Mutating an Antibody Fv Against Excisionase

The target, excisionase from Hyphomonadaceae: MNTMTNNSQSTDSKLRPAFATIKDWVTISGISRSKTYELLNIGDLKAVRVGGRTLIDVEAGLDWLGQQPQWNGKS

The starting antibody: VH: EVQLQQSGAELVKPGASVKLSCTASGFLFFNNHIHWVKQRPEQGLEWIGRISRKFDFIKYDPKFQGKATITADTSSNTAYLQLSSLTSEDTAVYYCARLGADTYWGQGTTLTVSS VL: DIVLTQSQKFMSTSVGDRVSVTCKASQNIGNRLAWYQQKPGQSPKALIYSASNRHSGVPDRFTGSGSGTDFTLTISNVQSEDLAEYFCQQSESTLLTFGGGTKLEIK

Co-folded model of the target and the binder:
């Protein structure tokens, strides 16, 4: 278990996989496993299949998250 | 009320550097991707890049690699665009924006590079 | 890069008319296309997201349609205040790109 430190605010990125397993994507994004598959099915998230594994394109997924409606914002 | 307030117009000489600012009110930069866009009258809109502080990553269009540096200060809710080695091609209006389902544009900053 | 082509650079119309601004993507972008309006001397204003969803406060005479590679912004019952430039923008790629714009003039 990695504890996030307050000193990790540099513009240098933490190491993060370019493609993530579903489990790791859930940890990175906070989106549940079932919701992740729903988003894959409708094309909102991108992934590749290697053998029997689904690997999420992390950069694309995070950009998609940044486009979603704000919780407290009103347009 | 949500606003993106940008710094004022700049007149600079070729070869110099400039740092433009964009301050958000009504939402937190930390939770948002902030984009920078260049506009020249005959060239339209060109995406420069975006910054995400929550996910700690920055992306640039390759055309602006080495020209543009995007930073942000979460404590002041302000993003910055630094442009280096200025030439006449950098004369433009520069916008900061939050894009997507909830979109807000700053008012733009005019940069003029002139000898 | 995903190239967005707005083939008509200038359009001229009259109040009350119906006009369509087109945008063609160089590859399939699903519904990940936005439309913006920019009036002279102003910053862009969002009209449409996800190809067909109007942003809050946008009149219902503005309609977005299309998916994949071919997209249209339709303005029905054109008003004098619709004098502006209209841009499409895609977000399918993490490298965002804009269309070249279409300037709409009102007679």

Our site is a target helix bearing Glu59, Leu62, Asp63 and Gln67, the following loop with Gln70, and neighbouring loops bearing Arg16, Asp44 and Lys46. Antibody residues take H: (heavy) or L: (light), target residues have no prefix, and numbering is sequential along each chain. All structures and outcomes here are a model's predictions, plausible but untested by experiment.

1. Q: What does H:D102N/L:T94L do to affinity? A: Predicted affinity decreases. In the parent, H:Asp102 hydrogen-bonds to the Gln70 backbone and L:Thr94 rests against Glu59, Ala60 and Asp63. The mutant cannot be placed reliably, and neither mutation can be singled out. We keep the parent.

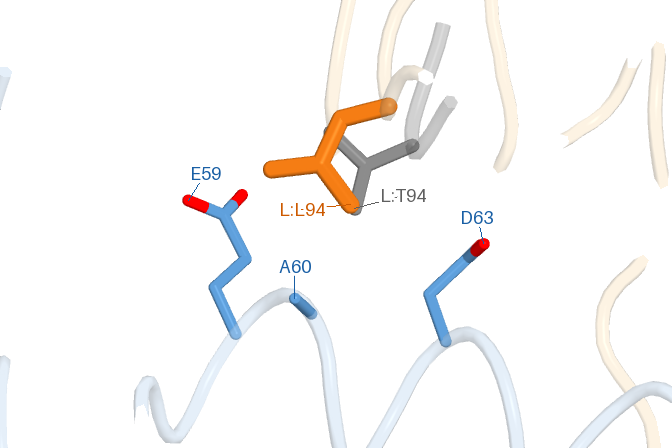
L:T94L near Glu59, Ala60 and Asp63, with the old side chain gray, the new orange and target residues blue. Only one of the repeated predictions is pictured each time, with dashes for its possible hydrogen bonds; a bond that most other predictions lack is treated as absent in the text.

2. Q: How is binding affected by H:D102T/L:R32K? A: Positively, the model predicts. H:Thr102 keeps the bond to the Gln70 backbone and adds packing there, while L:Lys32 retains the Asp44 salt bridge without arginine's bond to Gly43. The antibody shifts, bonding H:Tyr104 to Gln70 and breaking the L:Glu92 backbone bond to Lys46. A closer fit around Gln70 may help, but the credit belongs to the pair. This becomes the parent.

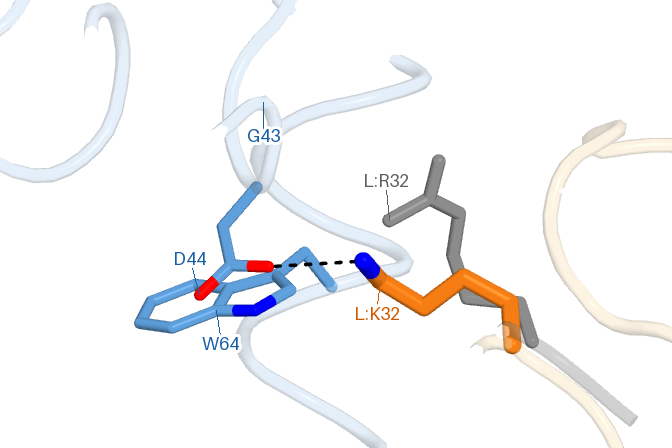
L:R32K with Gly43, Asp44 and Trp64.

3. Q: How does H:D56H/H:F57R look for binding? A: Very poor; predicted binding deteriorates sharply. H:Asp56 lies against Lys14, and H:Phe57 against Glu59 and Leu62. A charge beside hydrophobic Leu62 could be costly, though we have no dependable mutant structure to check. We discard both.

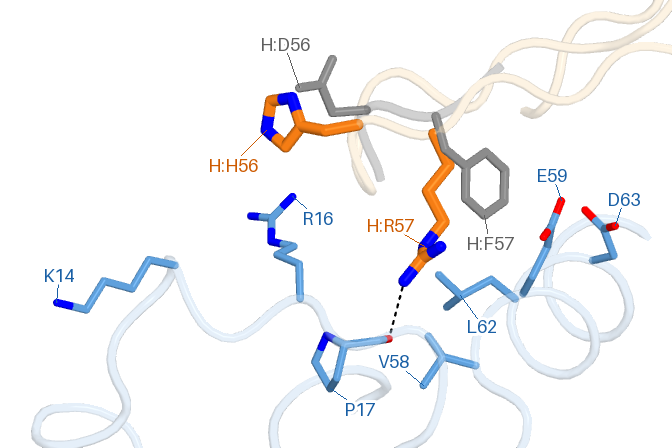
H:D56H/H:F57R amid Lys14, Arg16, Glu59 and Leu62.

4. Q: What is the effect of L:S91L/L:E92D on affinity? A: Computed affinity increases. L:Ser91 hydrogen-bonds to Gln67; leucine bonds to it through the backbone and also packs against it. The shorter L:Asp92 preserves the Lys46 salt bridge. Extra packing with the charge pair intact is a plausible reason, and both mutations go forward.

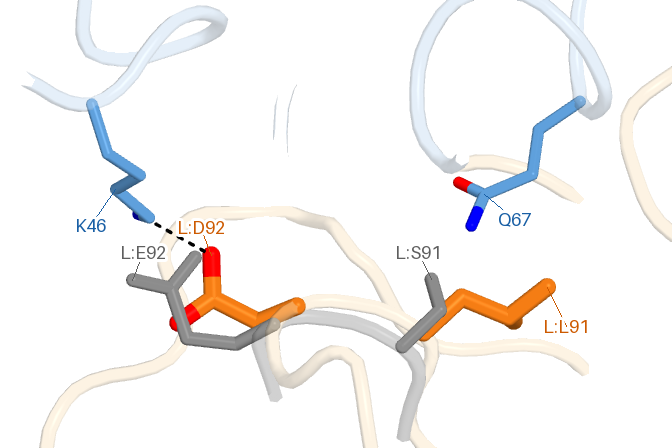
L:S91L/L:E92D beside Lys46 and Gln67.

5. Q: How does binding respond to H:R98Y/H:G100D? A: Very negatively, by prediction. H:Arg98 bonds to the backbone of Gly66 and Gln68, and H:Gly100 just brushes Gln67. No reliable complex emerges. Tyrosine may serve the carbonyls at the helix end less well, or aspartate may crowd Gln67. The parent stands.

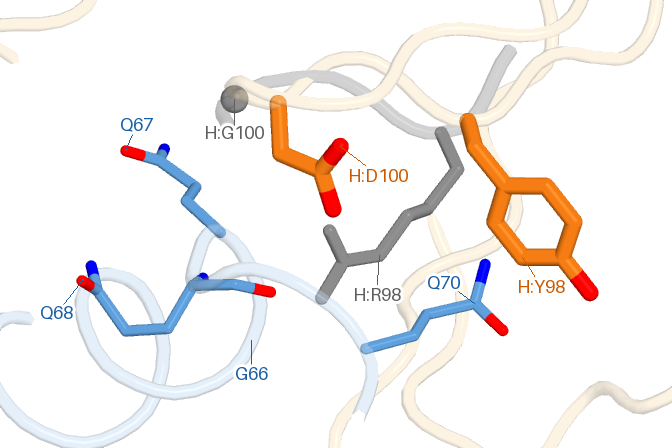
H:R98Y/H:G100D with Gly66, Gln67, Gln68 and Gln70.

6. Q: What is the outlook for L:K32P/L:T94N? A: Poor, with much weaker binding expected. Proline removes the charge that pairs with Asp44 and may distort its loop, while asparagine replaces the threonine lying on the target helix. The mutant's placement is uncertain, so the cause is too. Neither is kept.

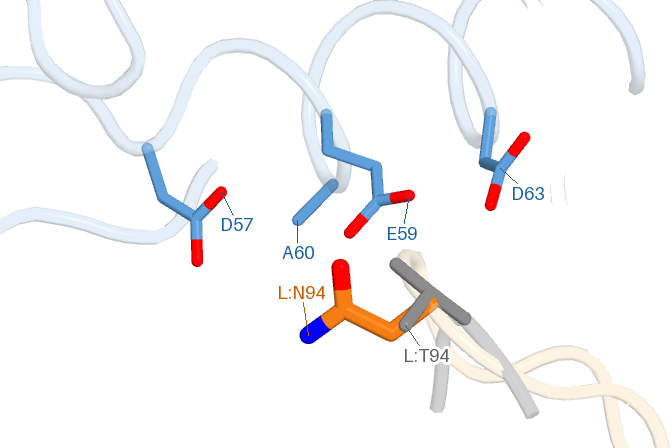
L:T94N, overlaid on the parent's pose, near Asp57, Glu59, Ala60 and Asp63.

7. Q: What does L:T94G do to affinity? A: Modelled affinity decreases. Glycine gives up threonine's packing against Glu59, Ala60 and Asp63, only grazing the last. H:His33 loses its bond to the Leu62 backbone, and L:Lys32 trades its Asp44 salt bridge for a bond to that residue's backbone. Threonine apparently helps seat the helix, so it stays.

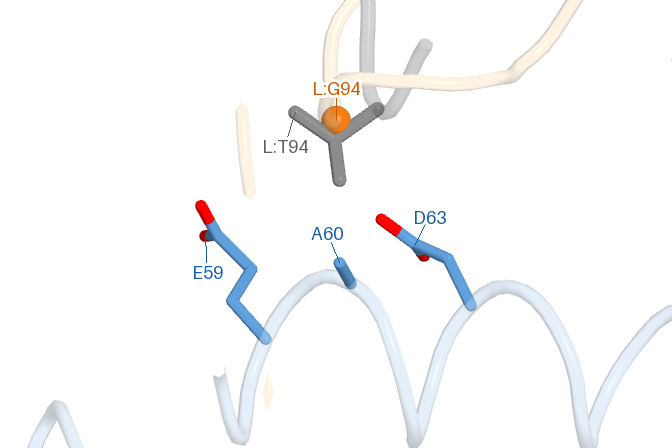
L:T94G facing Glu59, Ala60 and Asp63.

8. Q: How is binding affected by H:F27Y? A: It isn't, really, in the model. Phenylalanine scarcely reaches Gln70 and tyrosine packs against it, but the added contact brings no clear benefit. The parent is unchanged.

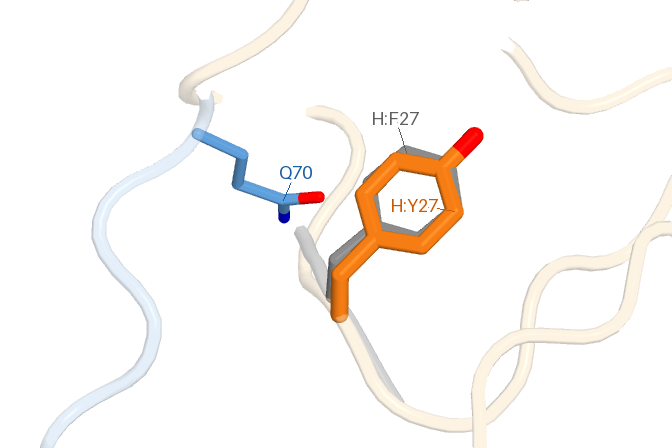
H:F27Y next to Gln70.

9. Q: How does H:F57L look for binding? A: Promising: predicted binding improves. Leucine covers Glu59 and Leu62 as phenylalanine does. H:His33 gains a hydrogen bond to Asp63 and L:Lys32 settles against Asp44, although H:Lys59 loses its packing and salt bridge with Glu59. The smaller hydrophobic side chain may let its neighbours fit better. We adopt it.

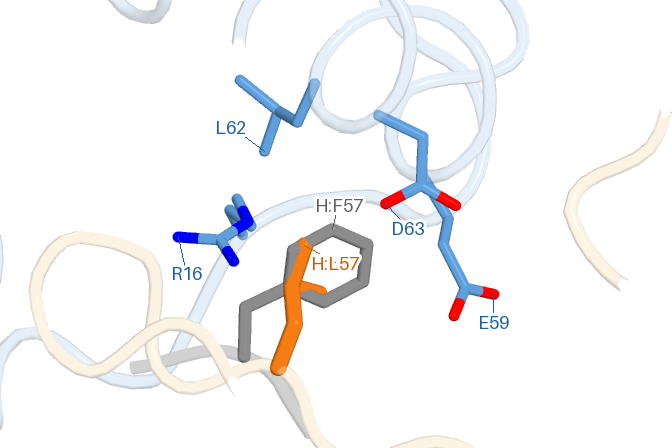
H:F57L among Arg16, Glu59, Leu62 and Asp63.

10. Q: What is the effect of H:R53L on affinity? A: No discernible effect is predicted. Neither side chain engages the target consistently, and losing the H:Asp56 contact with Lys14 seems to matter little. We retain arginine.

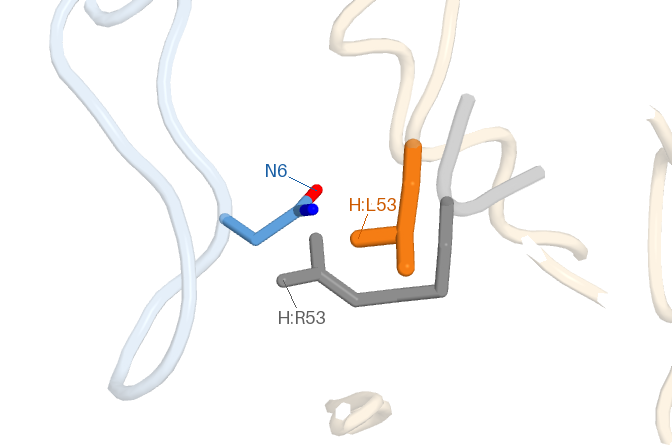
H:R53L with Asn6.

11. Q: How does binding respond to H:F27Y/H:G100L? A: Negatively, with a large computed loss. No trustworthy pose results. Since H:F27Y alone is neutral in mutant 8, suspicion falls on H:G100L: glycine may occupy a spot by Gln67 too tight for leucine. We drop both.

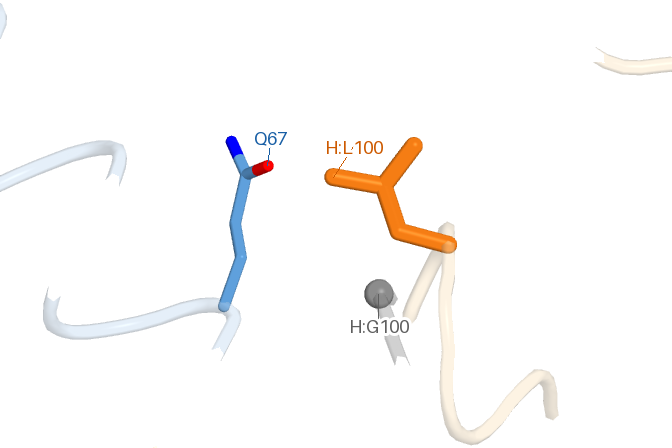
H:G100L beside Gln67.

12. Q: What is the outlook for H:N32D/H:F55P/H:L57Y/H:T102A? A: Very poor; modelled binding falls steeply. H:Asp32 still bonds to Gln70 and H:Tyr57 meets Arg16 and Leu62, but H:Ala102 loses threonine's bond to Gln70. H:Pro55, lacking an amide hydrogen, forfeits the backbone bond to Arg16, along with phenylalanine's packing against Leu62 and Leu65. The antibody shifts, and these losses probably outweigh a restored salt bridge from H:Lys59 to Glu59. None is kept.

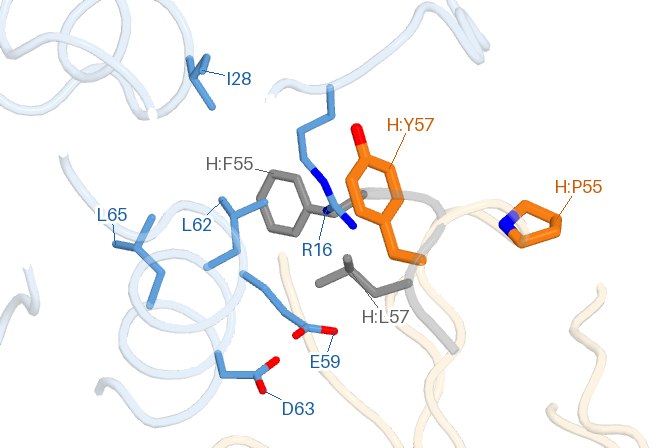
H:F55P/H:L57Y near Arg16, Glu59, Leu62 and Leu65.

13. Q: What does L:L91I do to affinity? A: Predicted affinity decreases. Isoleucine still packs against Gln67 and even makes a backbone bond to it that the current parent lacks. The contacts do not explain the loss. Leucine stays.

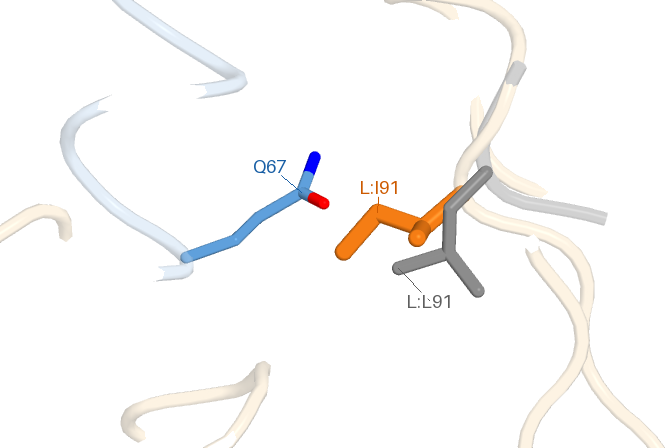
L:L91I alongside Gln67.

14. Q: How is binding affected by H:F30Y/L:G30N? A: Hardly at all, by prediction. Neither ring at H:30 holds a lasting target contact, L:Asn30 only skims Gly43 and Lys46, and H:Asp56 leaves Lys14. We stay with the parent.

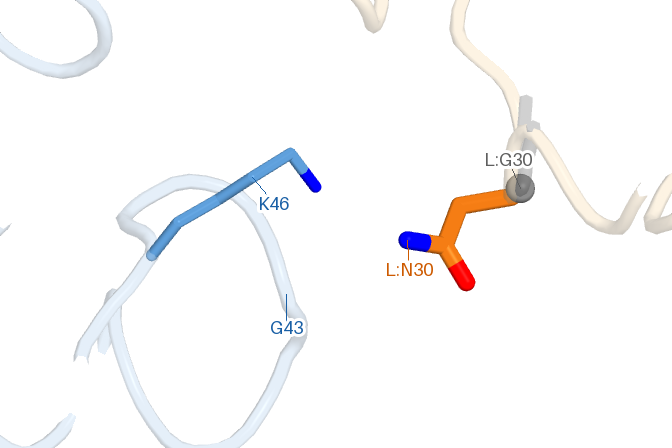
L:G30N with Gly43 and Lys46.

15. Q: How does H:R50S look for binding? A: Poor; computed binding deteriorates. H:Arg50 forms salt bridges with Glu59 and Asp63, which serine cannot reach. H:Lys59 takes over those bridges, but H:His33 loses its hold on Asp63. The acidic face of the helix seems better served by arginine, which we keep.

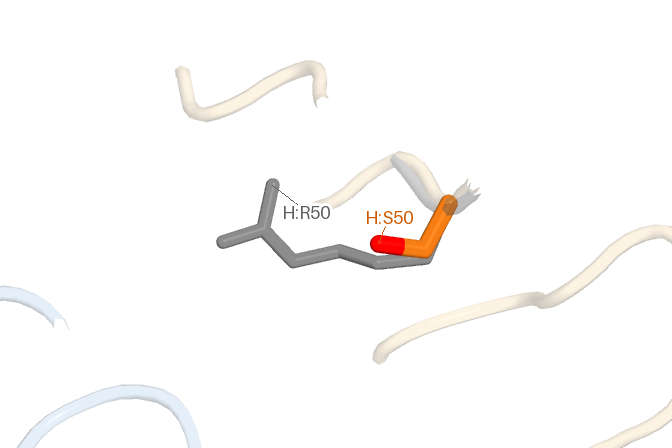
H:R50S, with the parent overlaid on the mutant's pose and no target residue near enough to draw.

16. Q: What is the effect of H:R98P/H:G100S/L:L91F/L:D92G on affinity? A: Expected affinity decreases greatly. H:Pro98 loses arginine's bonds to the Gly66 and Gln68 backbone, and L:Gly92 swaps the Lys46 salt bridge for a backbone bond. The complex rearranges, breaking the backbone pairing of H:Ala101 with Gln67. H:Ser100 bonds to Gln67 and L:Phe91 lies against Trp64 and Gln67, but such gains evidently fail to compensate. We reject the set.

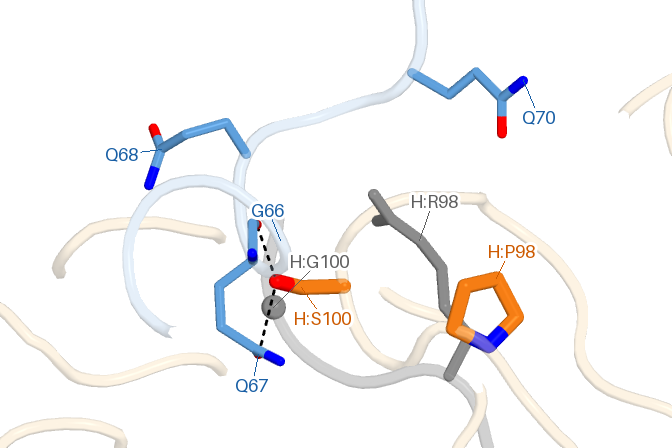
H:R98P/H:G100S by Gly66, Gln67, Gln68 and Gln70.

17. Q: How does binding respond to H:F30Y/H:H33F/H:Y104N/L:G30N? A: Positively, in the model. H:Phe33 gives up histidine's hydrogen bonds but extends its packing from Asp63 and Gly66 to Leu62. H:Tyr30 stays clear of the target, and H:Asn104 and H:Asn32 lack the parent's bonds to Gln70. As the antibody moves, L:Asn30 and L:Lys32 bond to the Gly43 backbone, and H:Arg98 leaves Gly66 for Asn72. Given neutral mutant 14, the gain probably needs H:H33F, H:Y104N or both. We keep all four.

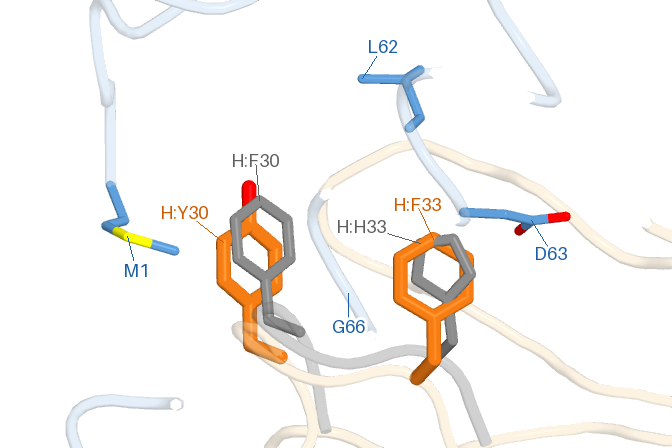
H:F30Y/H:H33F with Met1, Leu62, Asp63 and Gly66.

Mutant 17 is our best design, predicted to bind far better than the start. It carries H:F30Y/H:H33F/H:F57L/H:D102T/H:Y104N and L:G30N/L:R32K/L:S91L/L:E92D.

Its sequence: VH: EVQLQQSGAELVKPGASVKLSCTASGFLFYNNFIHWVKQRPEQGLEWIGRISRKFDLIKYDPKFQGKATITADTSSNTAYLQLSSLTSEDTAVYYCARLGATTNWGQGTTLTVSS VL: DIVLTQSQKFMSTSVGDRVSVTCKASQNINNKLAWYQQKPGQSPKALIYSASNRHSGVPDRFTGSGSGTDFTLTISNVQSEDLAEYFCQQLDSTLLTFGGGTKLEIK

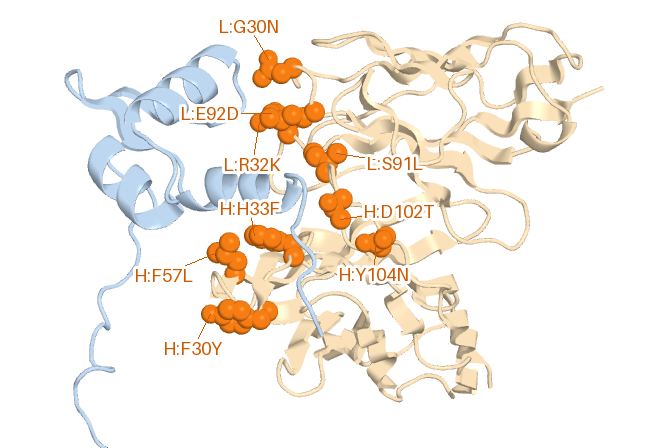
The final complex, target pale blue and antibody pale orange, with side chains that differ from the start as orange spheres.

So what does this target want? Along the helix, the predictions favor hydrophobic cover for Leu62 from H:Phe33, H:Phe55 and H:Leu57, a long positive side chain at H:50 for Glu59 and Asp63, threonine at L:94 against Ala60, and leucine at L:91 against Gln67. From the helix end onward, they favor H:Ala101 pairing backbones with Gln67, H:Thr102 on Gln70, and H:Arg98 as a hydrogen-bond donor. The Gly43 to Lys46 loop suits polar partners: L:Asn30, a positive L:32 by Asp44 and an acidic L:92 by Lys46. Several of these preferences rest only on combined mutations.

The predictions argue directly against serine at H:50, glycine at L:94 and isoleucine at L:91. Less directly, they warn against enlarging H:Gly100, putting a charge at H:57 and introducing proline at contact positions. The substitutions tried at peripheral H:27 and H:53 change little, and an added contact alone is no assurance of better predicted binding.